A glutamate on a loop of the target, a bacterial TfoX C-terminal domain-containing protein, is the most distinctive residue of this site: both CDR1 and CDR3 of the starting nanobody reach it. Beside it lies a hydrophobic leucine and methionine pair, with more glutamates on nearby helices. All structures and binding outcomes here are computed predictions, not measurements.

Target sequence: MKISDMRGLGPKSSERLSAVGIDTAEKLEEIGAVAAYRLLSDAFPDWVSPNALWGMQAALMEIDWRQLPRELKDQLLDELES

Starting nanobody: EVQLVESGGGVVQPGRSLRLSCAASGFTDPFHAMHWVRQAPGKGLEWIGNILRLGTKYYNPSLKSLVTISRDDSTNTLYLQMNSLRAEDTAIYYCARSSPSGDTFGLAYWGKGTLVTVSS

Structure prediction before any mutation:
Amino acid sequence: MKISDMRGLGPKSSERLSAVGIDTAEKLEEIGAVAAYRLLSDAFPDWVSPNALWGMQAALMEIDWRQLPRELKDQLLDELES
Amino acid sequence: EVQLVESGGGVVQPGRSLRLSCAASGFTDPFHAMHWVRQAPGKGLEWIGNILRLGTKYYNPSLKSLVTISRDDSTNTLYLQMNSLRAEDTAIYYCARSSPSGDTFGLAYWGKGTLVTVSS
Repeated sequence: MKISDMRGLGPKSSERLSAVGIDTAEKLEEIGAVAAYRLLSDAFPDWVSPNALWGMQAALMEIDWRQLPRELKDQLLDELES
Repeated sequence: EVQLVESGGGVVQPGRSLRLSCAASGFTDPFHAMHWVRQAPGKGLEWIGNILRLGTKYYNPSLKSLVTISRDDSTNTLYLQMNSLRAEDTAIYYCARSSPSGDTFGLAYWGKGTLVTVSS
């Protein structure tokens, strides 16, 4: 499944994720949103924001990113800082 | 044509365990995540957790110690194992999955739910 076919991710997300070797939904699931966020932050430091983390996580979970439980967002941030 | 049917609900004593099932049918491509959600009497919907295509699981952190989600791909059946049940776990339990036009939690396909009553 292409990244651009995922809910809440589009051509720009697909382009940037592909640039770091993540060109399918399955690859994104294998690596996880936090690890993907780190790769994107390293490759595109001026373009990546916390919303990118929420977007990728919600896309994996197939829910609207605005509906992510707050406690889950806190866990993702803790993982990112560890 | 997509159908989600929950089962396994009923009346149980506090402290007991219960496993709910969700039979899924009519999917031509099973890449979509499956979710468990519950609604206690007089309250809003509470997301419990999900399982992704490759088996990755995410849980509501407030429920993580009480529940385990699993899936049998051979029967297209989603499970919710609940342990150490309390009266506050009394709710209608739904399985659900997303669609492009999603509704609550971005989930458009919902089962009818199965009632779990925890009462002594």

Numbering runs sequentially along each chain and follows no antibody scheme. The loop glutamate is target E62, and the hydrophobic pair is L60 and M61. Every mutation is in the binder, and each mutant is built on and compared with the incumbent, the best design so far.

The first mutant is L54K/F105T/L107K. In CDR2, L54 rests against target E26, E29 and E30 and hydrogen-bonds to E29 through its backbone. In CDR3, F105 grazes target I63, D64 and Q67, and L107 grazes E62 and I63. Predicted affinity falls sharply. The mutant cannot be placed reliably on the target, so its contacts are unknown. Losing so much hydrophobic surface may be the cause, but no single mutation can be blamed.

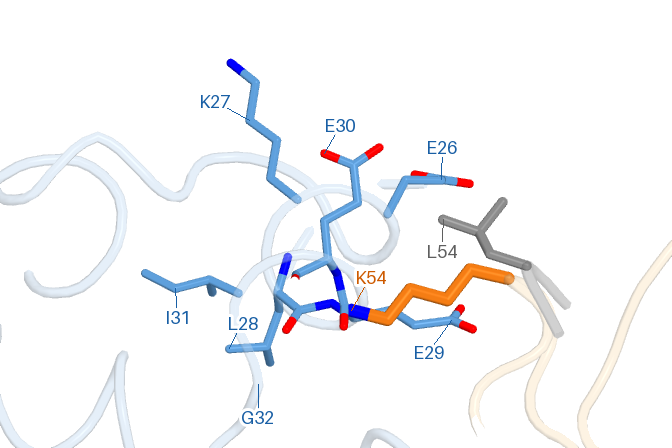
L54K overlaid on the earlier design's pose near target E26, E29 and E30, with the old side chain gray, the new one orange and target residues blue. In every panel, a dashed line is a polar contact in that particular model; the text follows the consensus of the predictions, so the two can differ.

S99G/D103G/T104P changes CDR3, where the backbone of S99 hydrogen-bonds to target R7 and neither D103 nor T104 has a lasting contact. The combination is predicted to be helpful and becomes the incumbent. G99 only brushes R7, while G103 and P104 stay clear of the target, so direct contacts do not explain the gain. Glycine widens the range of backbone angles and proline narrows it, so together they may favor a better-fitting loop shape.

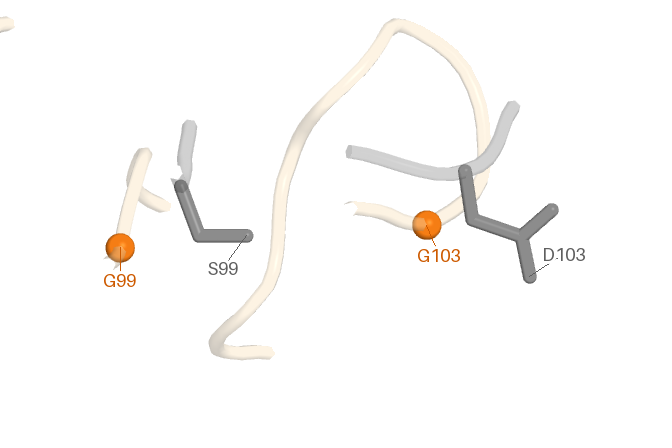
S99G and D103G, with no target residue close enough to be drawn.

R53E reverses the charge of a CDR2 arginine that forms a salt bridge with target E26. Predicted affinity falls. E53 has only a glancing contact with target E29, and although binder F31 picks up target A25, binder N50 loses target M61 and binder P61 loses target Q75. A carboxylate is probably a poor neighbor for this acidic helix.

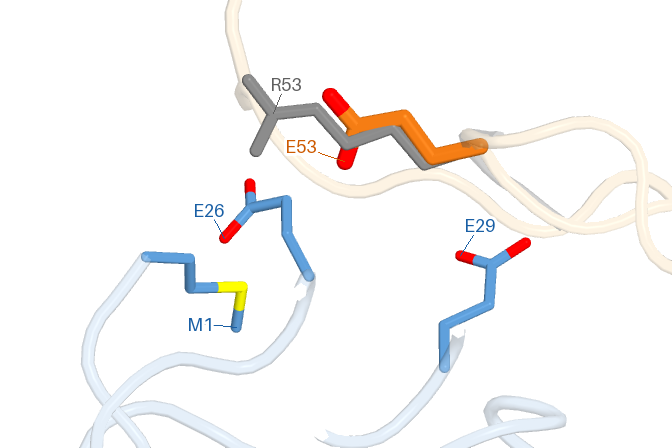
R53E beside target M1, E26 and E29.

S98A removes the hydroxyl from a CDR3 serine that, in the incumbent, simply lies against target E62. Predicted affinity rises, and the mutation is carried forward. A98 keeps the same contact. The serine's original hydrogen bond to the E62 backbone is already absent in this background, so alanine may spare the cost of burying an unpaired polar group.

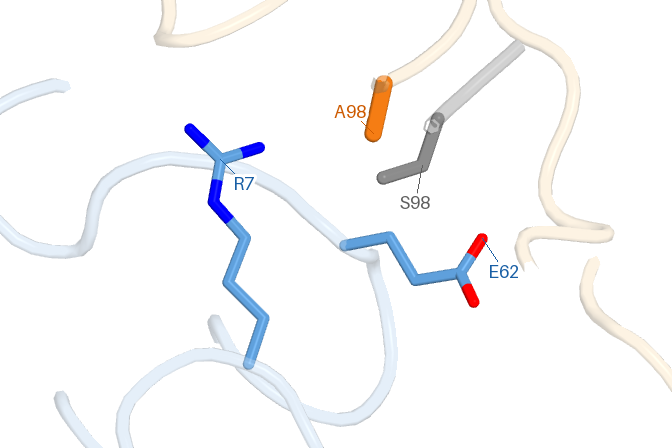
S98A with target R7 and E62.

R53E comes up again, now alongside A98, with the arginine touching target M1 as well as pairing with E26. It is again predicted to be harmful. This time E53 sits close to E26, which supports the inference that an attraction has been traded for repulsion.

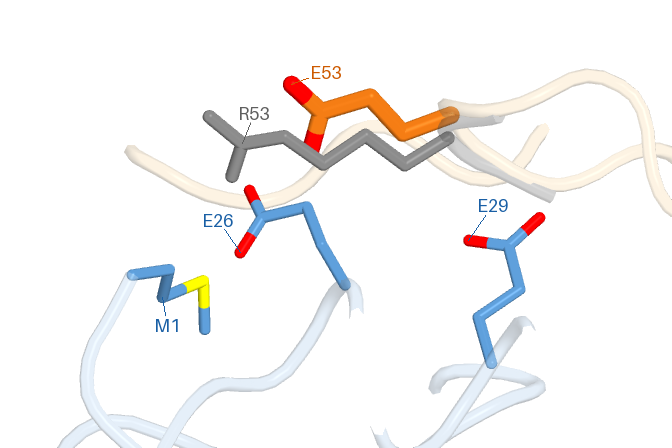
R53E in the A98 background, near target M1, E26 and E29.

F105S takes an aromatic ring out of CDR3. By now F105 leans on target Q67, and its backbone hydrogen-bonds to Q67 and to the backbone of target D64. The mutation is predicted to be harmful. S105 hardly reaches either residue, and neighboring G106 loses its bond to target R7, although binder H32 gains a hydrogen bond and packing with target E62. Serine has the same backbone groups available, so the ring probably helps hold them in position.

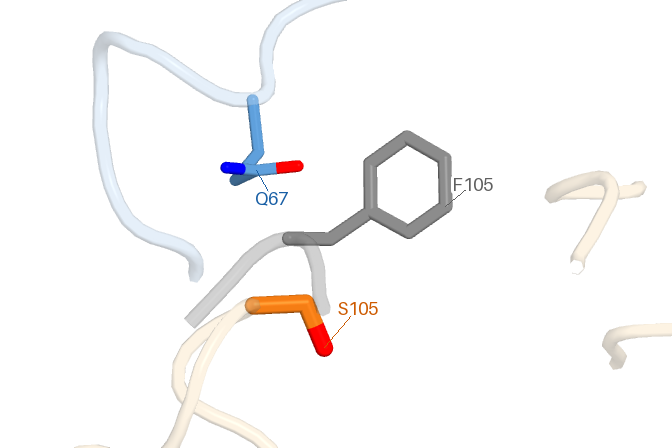
F105S next to target Q67.

L52Y enlarges a CDR2 leucine nestled among target E29, L60 and M61. Predicted affinity falls. Y52 keeps E29 and L60 but touches E62 in place of M61, while binder Y58 gains contact with target L60. A long, flat ring seems to suit this spot less well than a compact, branched side chain.

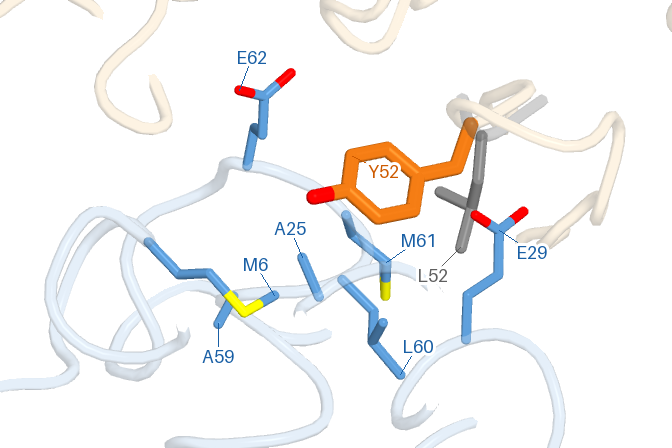
L52Y among target E29, L60, M61 and E62.

T56S removes just a methyl group from CDR2. T56 packs against target E29 and hydrogen-bonds to it through both backbone and side chain. The change is predicted to be harmful. S56 preserves all of those interactions, and the only contact lost is between binder P61 and target Q75, so the local contacts offer no explanation. Threonine's branching may help steady the backbone.

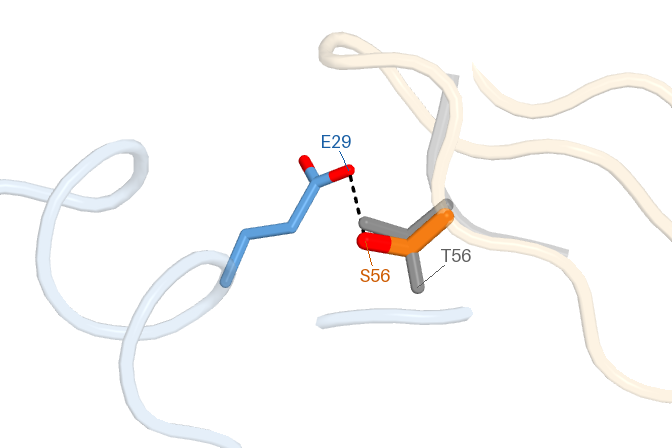
T56S with target E29.

G106A adds a methyl group in CDR3, at a glycine whose backbone hydrogen-bonds to target R7. Predicted affinity falls. A106 lies against target I63 and D64, but the R7 bond is gone, binder L52 loses target M61, and binder P61 loses target Q75. The methyl probably shifts the loop or the whole binder enough to cost more than the new packing returns.

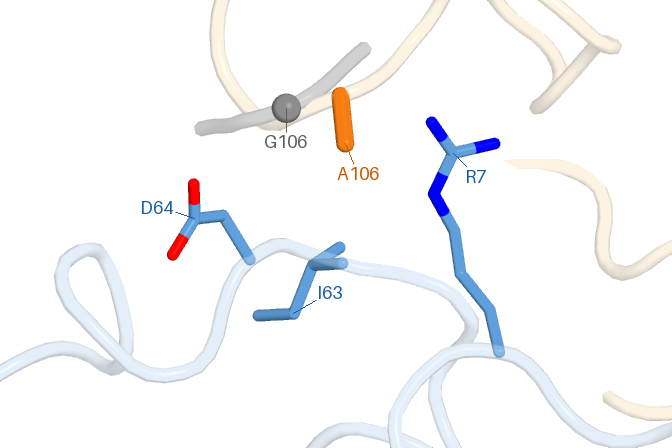
G106A near target R7, I63 and D64.

G103N places a polar side chain at a CDR3 position with no persistent target contact. It is predicted to be harmful. N103 does not engage the target either, so the cause is presumably indirect, perhaps a loop conformation that glycine adopts more easily.

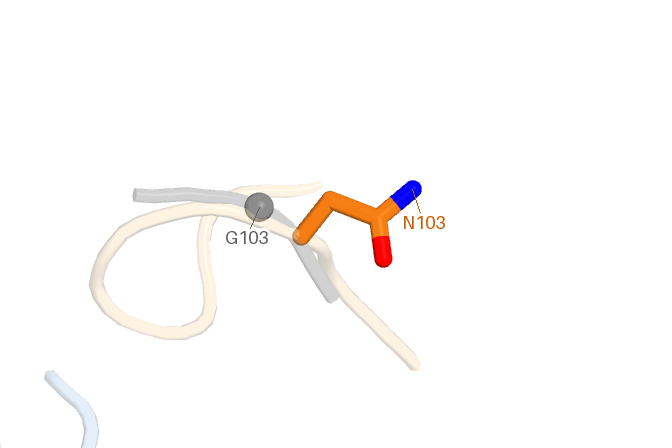
G103N, with no target residue near enough to show.

A33R puts a long, positive side chain in CDR1, where A33 sits against target E62 and hydrogen-bonds to it through the backbone. Predicted affinity falls. R33 does form a salt bridge with E62, and binder Y58 and N60 gain target L72 and E71, respectively. However, the backbone bond to E62 disappears, binder H35 loses its hydrogen bond to the backbone of target M61, Y58 comes off that methionine, and binder P61 leaves target L72. Arginine's bulk likely disturbs a close fit, and a complementary charge does not make up for it.

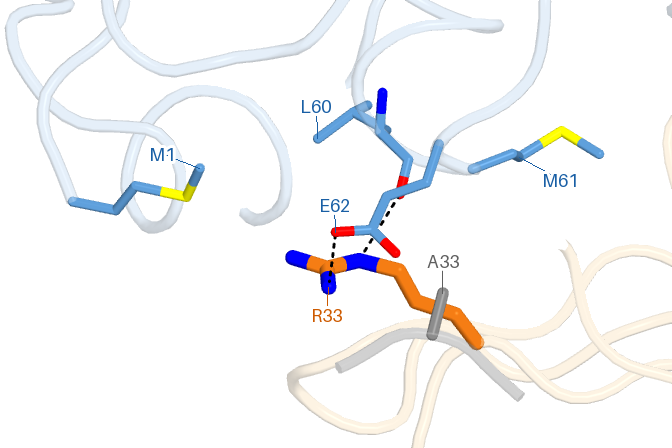
A33R with target M1, L60, M61 and E62.

A98S/G103D/P104D restores the starting residues at 98 and 103 and adds another aspartate to CDR3. In the incumbent, A98 contacts target E62, G103 has no steady partner and P104 skims target Q67. The set is predicted to be harmful. S98 hydrogen-bonds to the E62 backbone, while both aspartates merely brush Q67. The result agrees with the preferences already seen for A98 and G103, though the loss cannot be divided among the mutations.

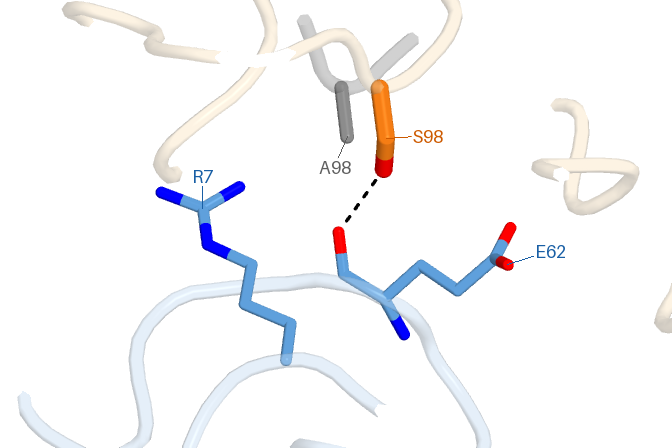
A98S beside target R7 and E62.

N50S shortens a CDR2 asparagine that presses on target M61. Predicted affinity rises, making this mutant the incumbent. S50 itself scarcely touches M61, but binder A33 now packs against that methionine, and binder H32 gains packing and a hydrogen bond with target E62. In exchange, binder Y58 gives up target M61 and binder P61 gives up target L72. The smaller side chain may let the target settle closer to CDR1.

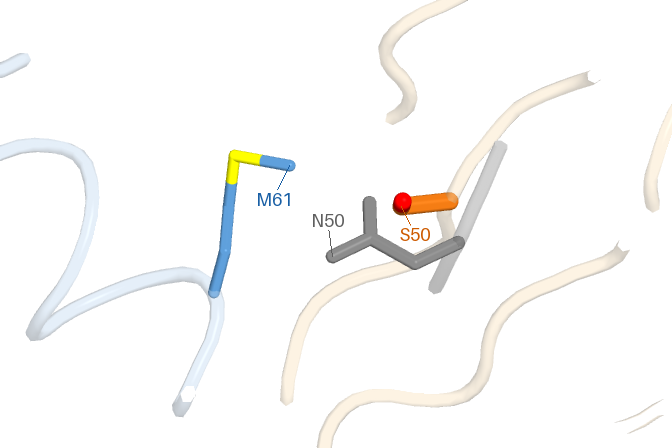
N50S next to target M61.

A33G strips the methyl from the CDR1 alanine that now touches both target M61 and E62. It is predicted to be very harmful. G33 retains only a faint contact with E62, and target M61 loses its hydrogen bond with binder H35 and its packing with binder W47. Binder P61 leaves target Q75, and binder E46 ends up near the like charge of target E71. New contacts from binder F105 to target P69 and binder G106 to target Q67 do not compensate. Taken with A33R, this suggests that alanine is just large enough to seat the target without crowding it.

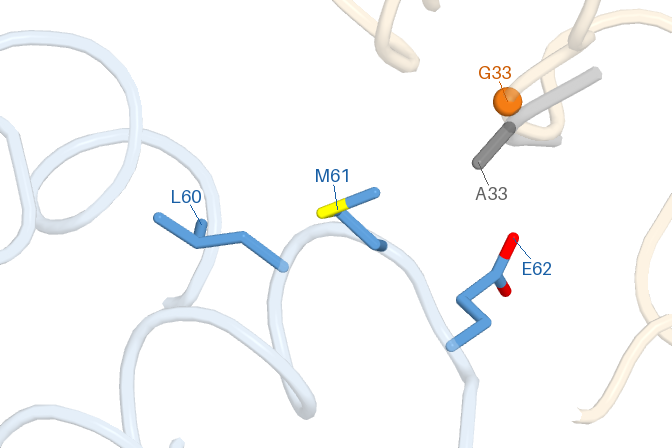
A33G with target L60, M61 and E62.

P104A replaces the CDR3 proline that lightly touches target Q67. Predicted affinity is about unchanged, and the incumbent stays. A104 touches Q67 just as lightly, and binder F105 adds a contact with target P69. The proline ring appears dispensable in this background, even though it arrived in a favorable combination.

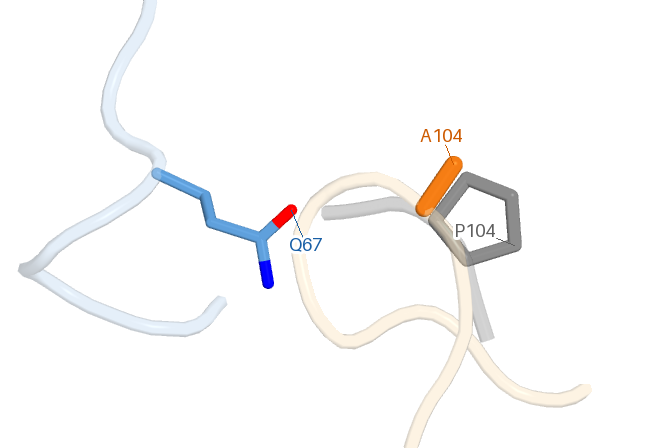
P104A near target Q67.

L52F introduces a ring with no hydroxyl at the CDR2 leucine that contacts target E29, L60 and M61. Predicted affinity falls. F52 keeps the same partners, but binder Y58 moves from target Q57 to L76. Binder F105 loses its backbone bonds to target D64 and Q67 while gaining P69, and binder G106 bonds to Q67 instead. Since tyrosine also fares worse here, the likely problem is aromatic size and shape, with effects reaching as far as CDR3.

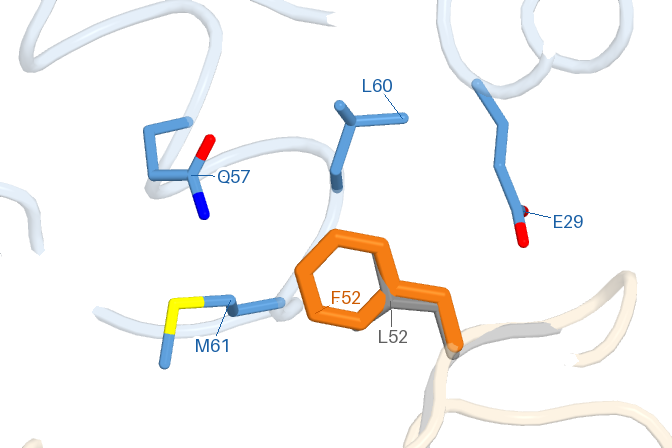
L52F among target E29, Q57, L60 and M61.

R53Y/Y59G/P104M alters CDR2 and CDR3 at residues whose contacts are now marginal: R53 with target M1, E26 and E29, Y59 with target Q75, and P104 with target Q67. Together the mutations are predicted to be harmful. Y53 lies on E26 and makes a backbone hydrogen bond to E29, G59 makes one to Q75, and binder L54 gains target E30. M104 has no stable contact, however, and neighboring F105 loses its hold on target D64 and Q67. That loss may outweigh the gains in CDR2, though it cannot be traced to one mutation.

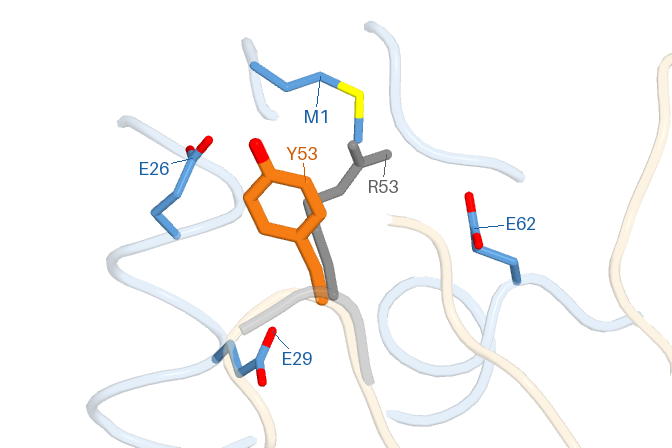
R53Y with target M1, E26, E29 and E62.

G55Y adds a large side chain to a CDR2 glycine whose backbone hydrogen-bonds to target E29. The mutation is predicted to be harmless, but brings no clear gain and is not kept. Y55 only grazes E29. The lost bond may matter little because binder L54 and T56 still hold the same glutamate.

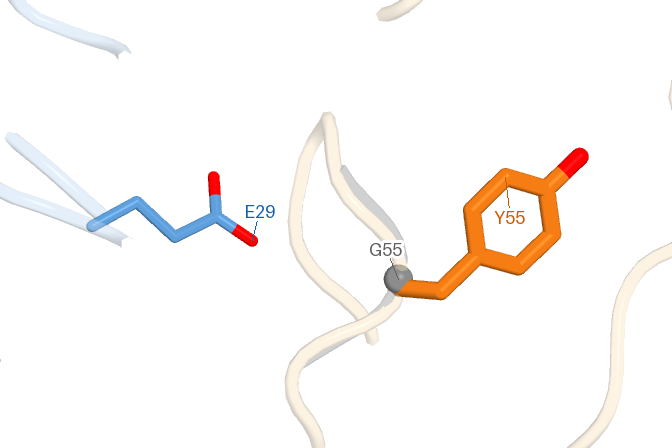
G55Y beside target E29.

L107I moves the branch point of a CDR3 leucine that rests on target I63. Predicted affinity holds about steady, so the incumbent keeps its leucine. I107 makes the same contact, suggesting that either aliphatic shape can cover this spot.

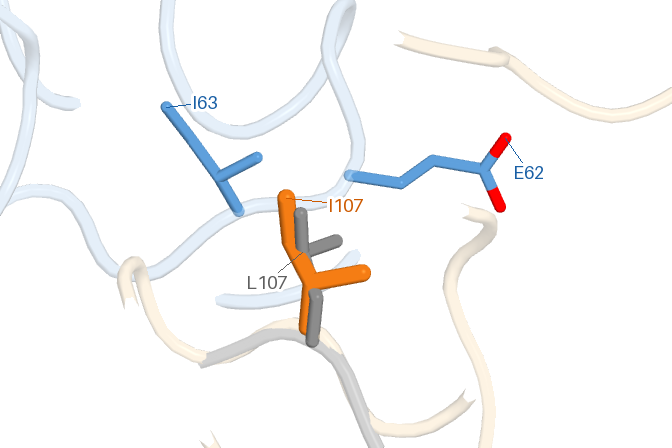
L107I with target E62 and I63.

The best design overall carries N50S/S98A/S99G/D103G/T104P. It is predicted to bind far better than the starting nanobody, and its interface is modelled with confidence.

Final sequence: EVQLVESGGGVVQPGRSLRLSCAASGFTDPFHAMHWVRQAPGKGLEWIGSILRLGTKYYNPSLKSLVTISRDDSTNTLYLQMNSLRAEDTAIYYCARAGPSGGPFGLAYWGKGTLVTVSS

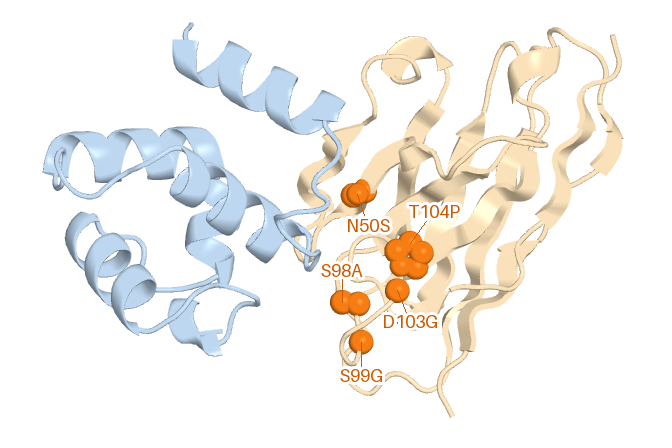
The whole final complex, with the target pale blue, the binder pale orange and the side chains that differ from the start shown as orange spheres.

Against this target, the predictions favor a close fit around its M61 and E62, with small binder residues there: alanine at 33 and 98, and serine at 50. Binder H32 and H35 supply hydrogen bonds, while W47, Y58 and P61 extend the packing, though none of these is tested by mutation. Around target E29, the favored CDR2 has leucine at 52 and threonine at 56, with L54 adding packing and a backbone bond, and it prefers arginine to glutamate at 53 near target E26. CDR3 does best with glycine at 103, phenylalanine at 105 against target D64 and Q67, glycine at 106 for the bond to target R7, and leucine or isoleucine at 107 on target I63. Binder positions 55 and 104 have some latitude, accepting tyrosine and alanine, respectively.

The predictions argue against a negative charge at binder position 53, aromatic rings at 52, either arginine or glycine at 33, a cut to serine at 56 or 105, and even a methyl at 106. A new salt bridge or hydrogen bond tends to be a poor trade when it loosens the binder's existing hold on target M61 or on the loop that follows it.